A phenylalanine on a loop between two cysteines was the landmark of this site on DNA primase from Gammaproteobacteria, the enzyme that makes RNA primers for replication. Next to it lay a small sheet bearing histidines, a second phenylalanine and polar side chains, with lysines around the edge. The binder was a 94-residue helical miniprotein that faced the site with helices 2 and 3.

Target sequence: MAGRIPRVFINDLLARTDIVDLIDARVKLKKQGKNFHACCPFHNEKTPSFTVNGEKQFYHCFGCGAHGNAIDFLMNYDKLEFVETVEELAAMHNLEVPFKQAAAPARSSAIRGKRFIS

Starting binder: MNLSREEKIKILEKELKEFEKLAKEFEELAKKYPGLPNAEKRKMGYEMIMEEIKEFKNSPEIDNDEEFLEFIAMKKILKKIMKKVIKEAKKLVQ

Predicted structure:
């Protein structure tokens, strides 16, 4: 399922998402210079090694090496798999995930109550 | 604290040179050890911080002593962490 989501959709979804707002809602960020800092949510350390860049739309932890975009953050923080994460983020933007045809089951035939199949 | 703008710029330039040296050292390790975990993403993070120092040097925020001291303190923390990462990366190459 993960390889069945068009890359252009993933890129559009990331373009609609502000990683700073996404992370700040979950981890309190402090702006310092052009970057944002916090203690990393992915490892237990008291120093503020977690950095978020709003211009480039990624995070990086100098302590543990955690790094990624908005999708990576949600996967790791909310402990979701890739497809689940894309579906959650798409729902935030009122979009449906356009799965590639090879992955699409024939749901209309299954839903319409074919008695020999059900 | 009553550091002149010139003194603050010298401090920022010193920090920037140290980050540049460490970033170059990390890049050389990553070339020698292609399997080094998160090498590209770490490089991007180091470039982000160096870019930030260059911009802060020319920003009005430098004239605020409290903001300057907080900025420097954070960069020194990140530099210490970066040194630790490089040290651990050297063990992986051994």
């Amino acid at each position: 399922m993960a390889g069945r989501i068009p890359r252009v959709f993933i890129n559009d979804l990331l373009a609609r998402t502000d990683i700073v707002d996404l992370i700040d809602a979950r981890v309190k960020l402090k702006k310092q210079g052009k970057n944002f800092h916090a203690c990393c949510p992915f490892h237990n350390e008291k120093t503020p090694s977690f950095t978020v860049n709003g211009e480039k739309q990624f995070y990086h932890c100098f302590g543990c090496g955690a790094h990624g975009n908005a999708i990576d953050f949600l996967m790791n923080y909310d402990k979701l798999e890739f497809v689940e994460t894309v579906e959650e983020l798409a729902a935030m933007h009122n979009l449906e995930v356009p799965f590639k045809q090879a992955a699409a089951p024939a749901r209309s035939s299954a839903i319409r109550g074919k008695r020999f199949i059900s | 604290m009553n550091l002149s703008r010139e003194e603050k710029i010298k401090i920022l330039e010193k920090e920037l040179k140290e980050f540049e040296k460490l970033a170059k050292e990390f890049e050389e390790l990553a070339k020698k050890y292609p399997g080094l975990p998160n090498a590209e993403k770490r490089k991007m993070g180091y470039e982000m911080i160096m870019e930030e120092i260059k911009e802060f040097k020319n920003s009005p925020e430098i004239d605020n002593d409290e903001e300057f001291l907080e900025f420097i303190a954070m960069k020194k923390i990140l530099k210490k962490i970066m040194k630790k990462v490089i040290k651990e990366a050297k063990k992986l190459v051994q």

All complexes were predicted structures, and every effect on binding was judged by computation rather than measured. Each round mutated the best binder so far, called the parent.

Round 1 made K41Q/K75L/L78H. In the binder, K41 had rested on target H67 and L78 on target F62, while K75 had no steady partner. The predicted hold on the target was looser. The variant had no reliable pose, but putting a polar histidine against the F62 ring may have contributed.

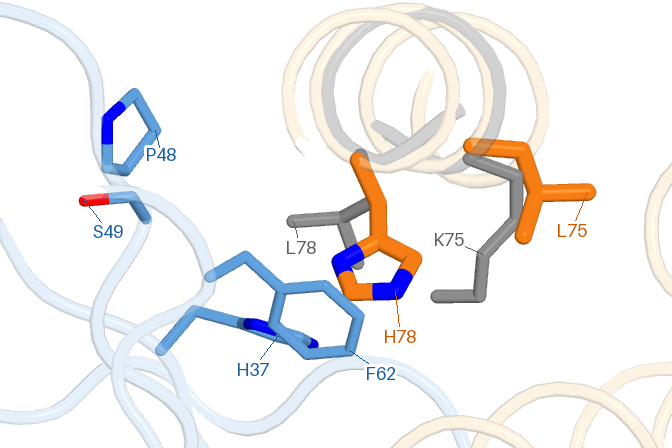
L78H and K75L overlaid on the parent's pose near target H37, P48, S49 and F62, with old side chains gray, new ones orange and target residues blue. The close-ups each come from a single predicted structure, whose polar contacts are dashed; the text counts only contacts that most of the models share.

Round 2 tried K41L/E52Q, replacing the lysine on target H67 and a glutamate hydrogen-bonded to target N35. Predicted affinity was maintained, and the parent stayed. The pose was uncertain, though glutamine could in principle make a similar bond.

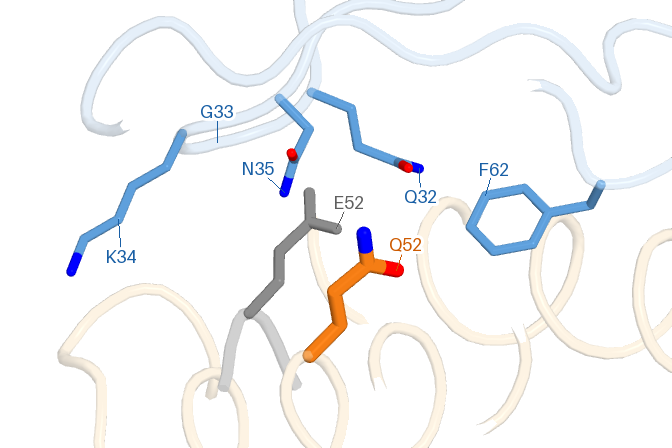
E52Q beside target K34 and N35.

Round 3 was K41Q/E55Q/E61N. Besides K41 on target H67, this altered E55, salt-bridged to target K34, and E61, which grazed target G33. The computed fit was likely equal to the parent's. No dependable pose emerged, but the salt bridge seemed dispensable.

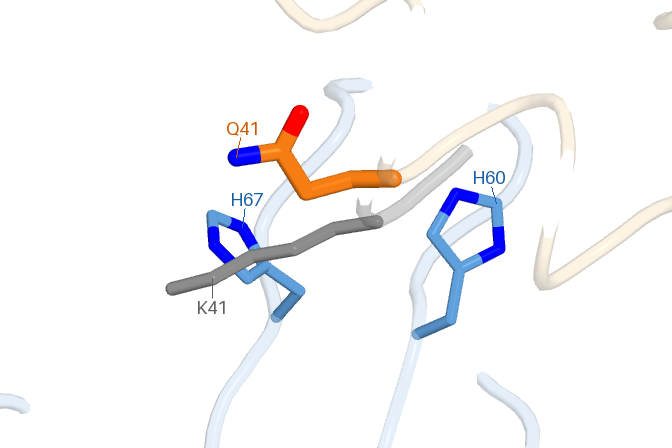
K41Q beside target H60 and H67.

Round 4 combined R42D/E55L/I81R. R42 had leaned on target H60, E55 had paired with target K34, and I81 had contacted target S49 and F62. Per the model, the set probably impaired recognition. The new contacts were unresolved, although a long, charged arginine looked ill suited to the spot beside F62.

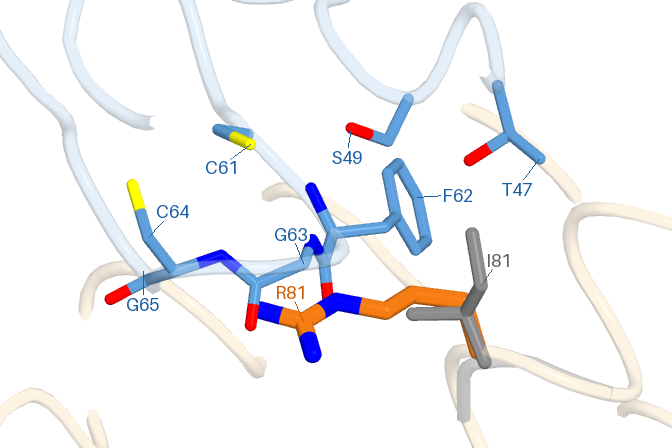
I81R overlaid on the parent's pose near target S49 and F62.

Round 5 brought E51Q/E70D. E51 had formed a salt bridge with target K56, and E70 had one with target K30 plus a backbone hydrogen bond to Q32. The variant kept its predicted affinity without displacing the parent. Aspartate preserved the charge at 70, but the pose was too uncertain to show whether the bridge survived.

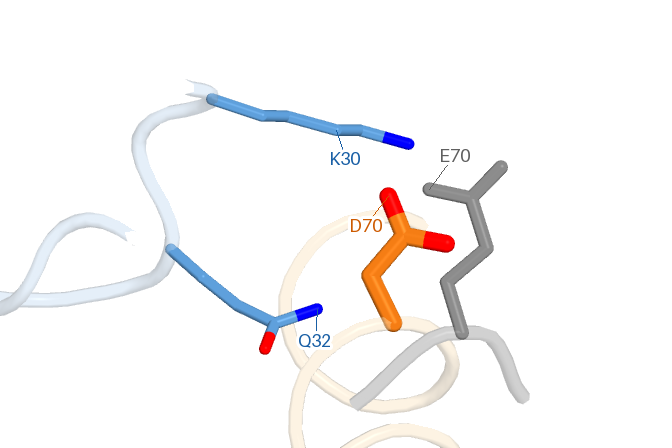
E70D beside target K30 and Q32.

Round 6 made E51D/E55S, shortening the glutamates paired with target K56 and K34. The modelled hold was tighter, and this became the parent. D51 only brushed those lysines and S55 lay against K34, while binder E52 gained a hydrogen bond to the backbone of target N35. Two exposed salt bridges had gone, so perhaps shorter side chains let helix 2 seat better.

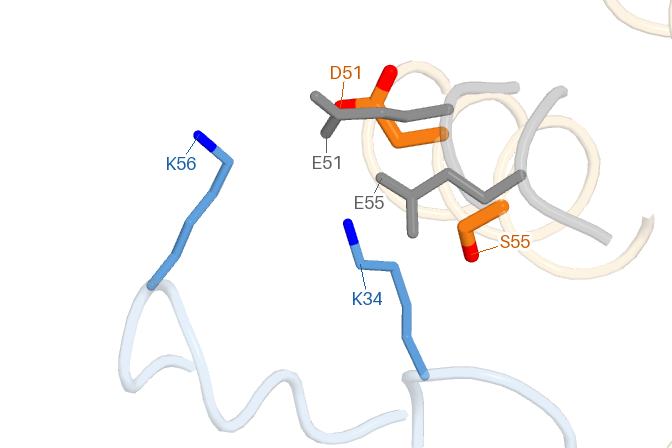
E51D and E55S beside target K34 and K56.

Round 7 tested G45S/E52H/S55E. G45 had sat just within reach of target H60 and F62, E52 had bonded to target N35, and S55 had touched target K34. Predicted affinity worsened sharply, with no trustworthy pose. Crowding at 45 or disruption of the N35 bonds could have been responsible.

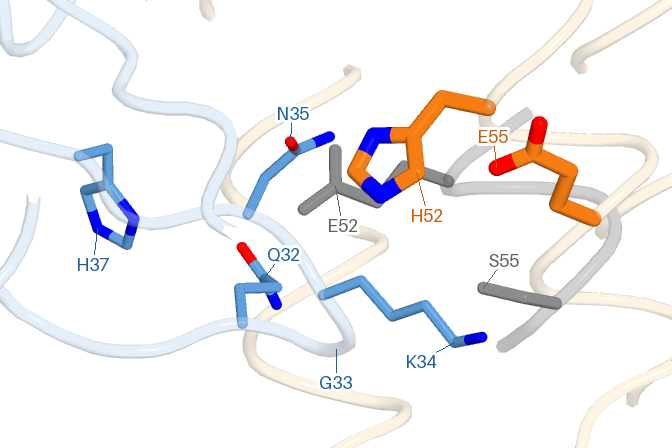
E52H and S55E near target K34, N35 and H37.

Round 8 was G45L/L69K/L78P. G45 had skimmed target H60 and F62, L78 had packed against F62, and L69 had no regular contact. The computed fit was likely far worse than the parent's. The model could not place the variant reliably, but leucine added bulk at a close approach, and proline tends to break helices.

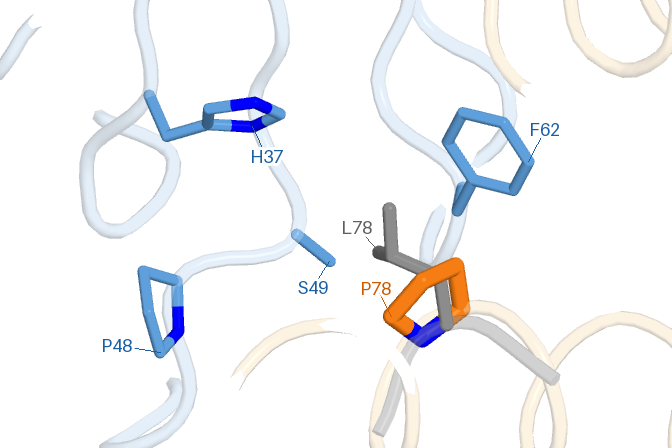
L78P overlaid on the parent's pose near target S49 and F62.

Round 9 paired M44Q/D51Q. M44 had covered target F58 and H67, whereas D51 had hardly reached target K34 and K56. Per the model, recognition probably suffered badly, and the pose was unresolved. Glutamine at 51 had been tolerated in round 5, so suspicion fell on the lost hydrophobic contact with F58.

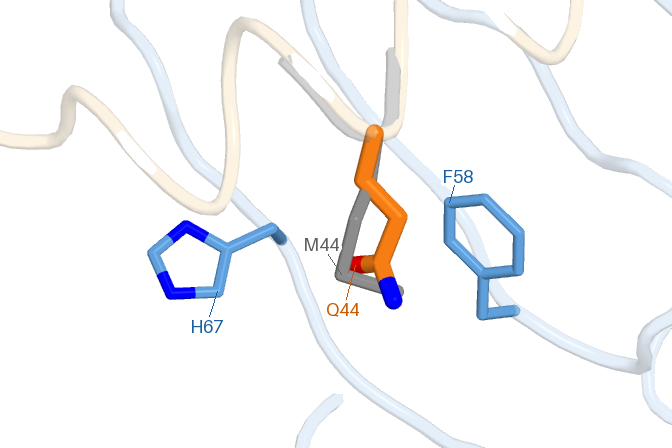
M44Q beside target F58 and H67.

Round 10 made K41G alone, removing the side chain that had lain on target H67. The variant gained a great deal of predicted affinity and became the parent. G41 made only glancing contacts, but binder N38 now packed on target G65 and H67, and binder Y46 reached target H60. The binder's M44 left target H67, and its M48 left target N35. Since glutamine and leucine had brought no gain in their combinations, the likely benefit was room for a closer approach.

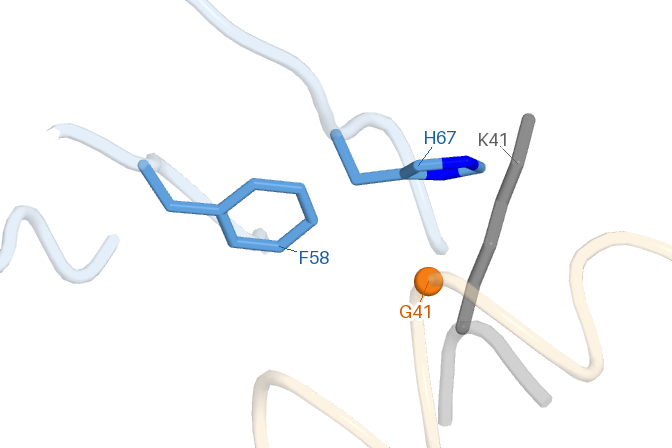
K41G beside target F58 and H67.

Round 11 changed a valine at the fringe of target F62 with V85E. The predicted hold was far looser. No credible pose came out, but a carboxylate was probably costly by that ring or against the binder's own core.

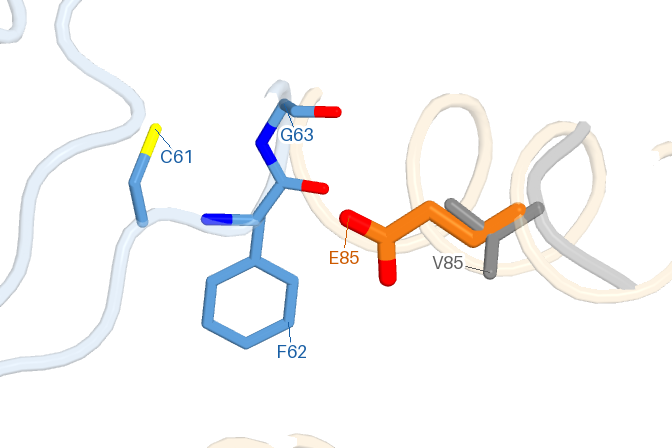
V85E overlaid on the parent's pose near target C61, F62 and G63.

Round 12 tried G41S/M74R/L78M. G41 had lightly met target F58, H60 and H67, M74 had contacted target Q32, H37 and P48, and L78 had rested on target S49 and F62. Predicted affinity fell steeply. S41 hydrogen-bonded to target H60 and H67, R74 bonded to the target's P48 backbone, and M78 kept leucine's partners. However, binder R42 and Y46 stopped packing on H60, so the added bonds may have come at the cost of close seating.

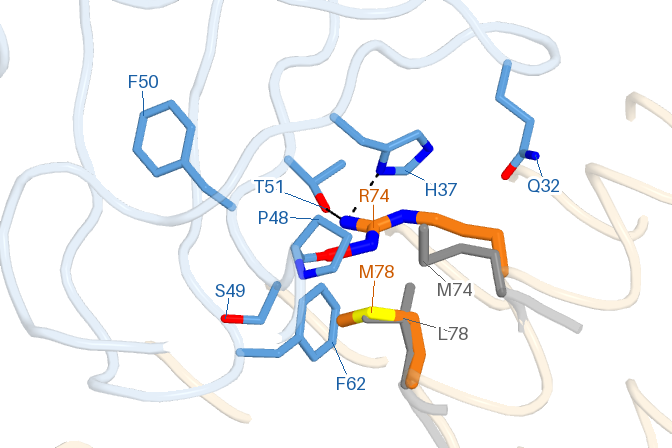
M74R and L78M near target H37, P48, S49 and F62.

Round 13 was R42H/E67I/M74Q. R42 had lain on target H60 and bonded to the F62 backbone, M74 had spanned target Q32, H37 and P48, and E67 had no lasting contact. The computed fit was likely better, making this the parent. H42 hydrogen-bonded to target H60, Q74 to target H37 and the P48 backbone, and binder E52 also to H37. I67 stayed clear of the target. Compact polar groups seemed to suit these histidines, though no mutation was isolated.

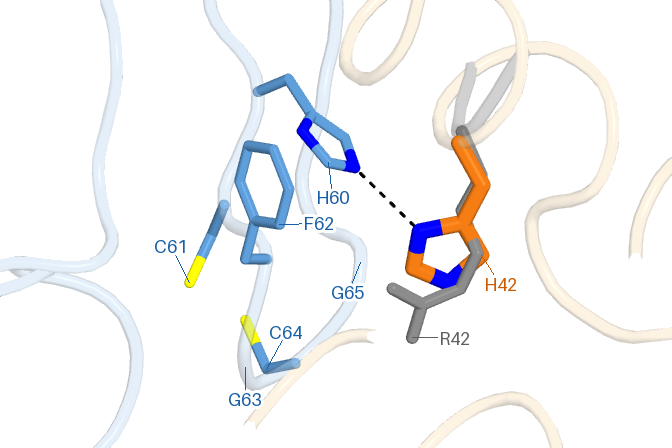
R42H beside target H60 and F62.

Round 14 combined N58E/I81A/M82A. I81 had packed on target F62, M82 had grazed it, and N58 had no steady partner. Per the model, the set probably enhanced recognition, and it was carried forward. Both alanines and binder V85 now met F62, and binder Q74 and I77 packed on target P48. E58 made no regular contact, binder I49 left F62, and Q74 lost its bond to target H37. Smaller side chains plausibly let the ring nestle against helix 3.

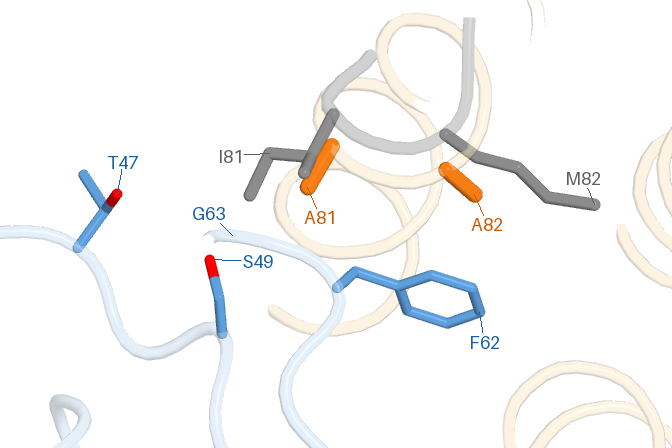
I81A and M82A near target S49 and F62.

Round 15 made H42D/D51N/E61K. H42 had bonded to target H60, D51 had brushed target K34 and K56, and E61 had skimmed target G33. The variant kept its predicted affinity, so the parent stood. D42 retained the H60 bond, N51 remained marginal and K61 had no steady contact, suggesting some latitude at all three positions.

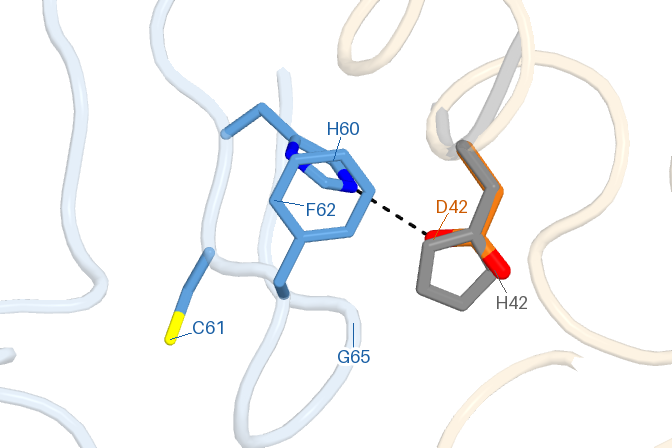
H42D beside target H60 and F62.

Round 16 tested N38W/G45P/E70R. N38 had rested on target G65 and H67, G45 had edged target H60 and F62, and E70 had paired with target K30. The predicted hold was much looser, without a reliable pose. Tryptophan's bulk, a mid-helix proline and a positive charge facing K30 were all plausible causes.

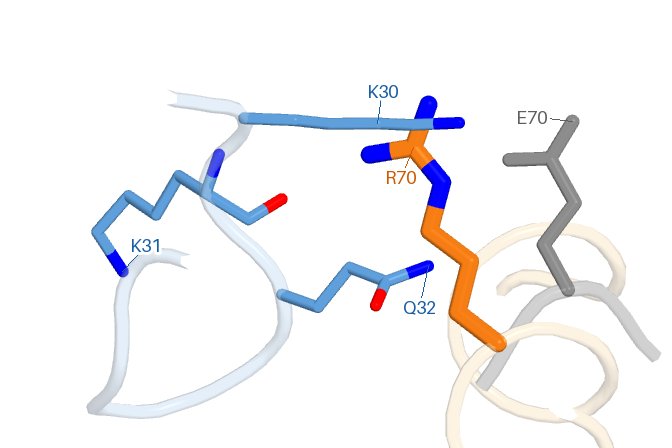
E70R overlaid on the parent's pose near target K30 and Q32.

Round 17 was N38P/E52A. N38 had contacted target G65 and H67, and E52 had hydrogen-bonded to target N35 and H37. Predicted affinity worsened greatly. P38 only grazed H67 and A52 only grazed N35, while binder E70 lost its backbone bond to target Q32. Weakening two separate attachment points probably explained it.

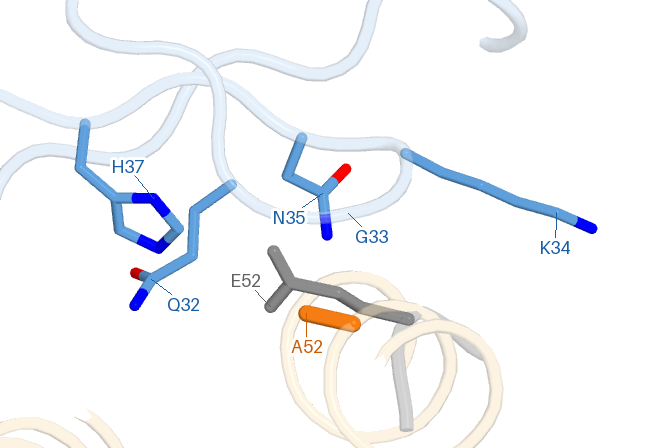
E52A beside target N35 and H37.

Round 18 made G45S/K75N/V85L. G45 had been close to target H60 and F62, K75 had brushed target Q32 and H37, and V85 had packed on F62. The computed fit was likely far worse than the parent's. S45 bonded to H60 and pressed on F62, L85 still met F62, and N75 had no steady partner. Binder E52 lost its bond to target H37, and binder Q74 stopped packing on target P48, so extra bulk may have shifted the helices.

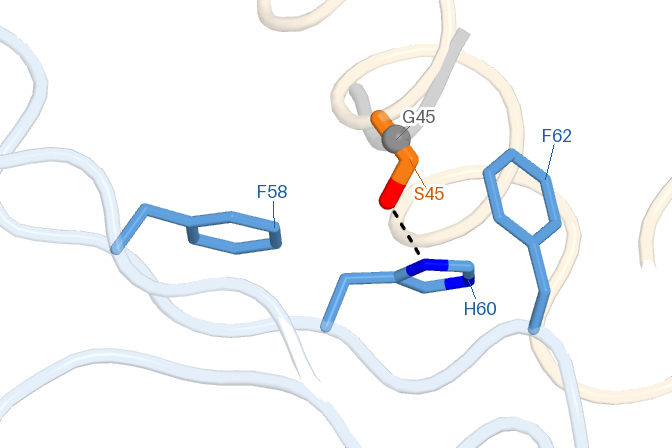
G45S near target F58, H60 and F62.

The best design was the one from round 14, carrying K41G/R42H/E51D/E55S/N58E/E67I/M74Q/I81A/M82A. It was predicted to bind far better than the start, with a confidently modelled interface.

Final binder: MNLSREEKIKILEKELKEFEKLAKEFEELAKKYPGLPNAEGHKMGYEMIMDEIKSFKESPEIDNDEIFLEFIAQKKILKKAAKKVIKEAKKLVQ

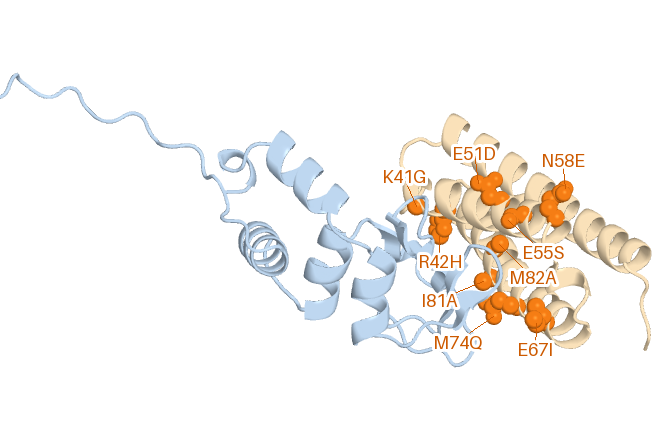
The whole final complex, with the target pale blue, the binder pale orange and side chains that differ from the start as orange spheres.

The predictions favored a binder that sat close to this target. Glycine at binder position 41, its backbone bonded to target H60, had the clearest support. Glycine also looked best at 45, where every replacement fared badly, though always alongside other mutations. Target F62 was best served by a nonpolar cradle of the binder's Y46, A81, A82 and V85, with L78 nearby on target S49. Target F58 was covered by the binder's hydrophobic M44 and M48.

Around those patches, the models favored hydrogen-bonding side chains on the binder: histidine or aspartate at 42 for target H60, glutamate at 52 for target N35 and H37, and glutamine at 74 for the target's P48 backbone. An acid at 70 suited target K30, and N38 lay against target G65 and H67. Salt bridges to target K34 and K56 appeared unnecessary. The predictions argued against bulk at 41 and 45, charge at 81 or 85, prolines in the contact helices, and extra hydrogen bonds bought at the expense of a close fit.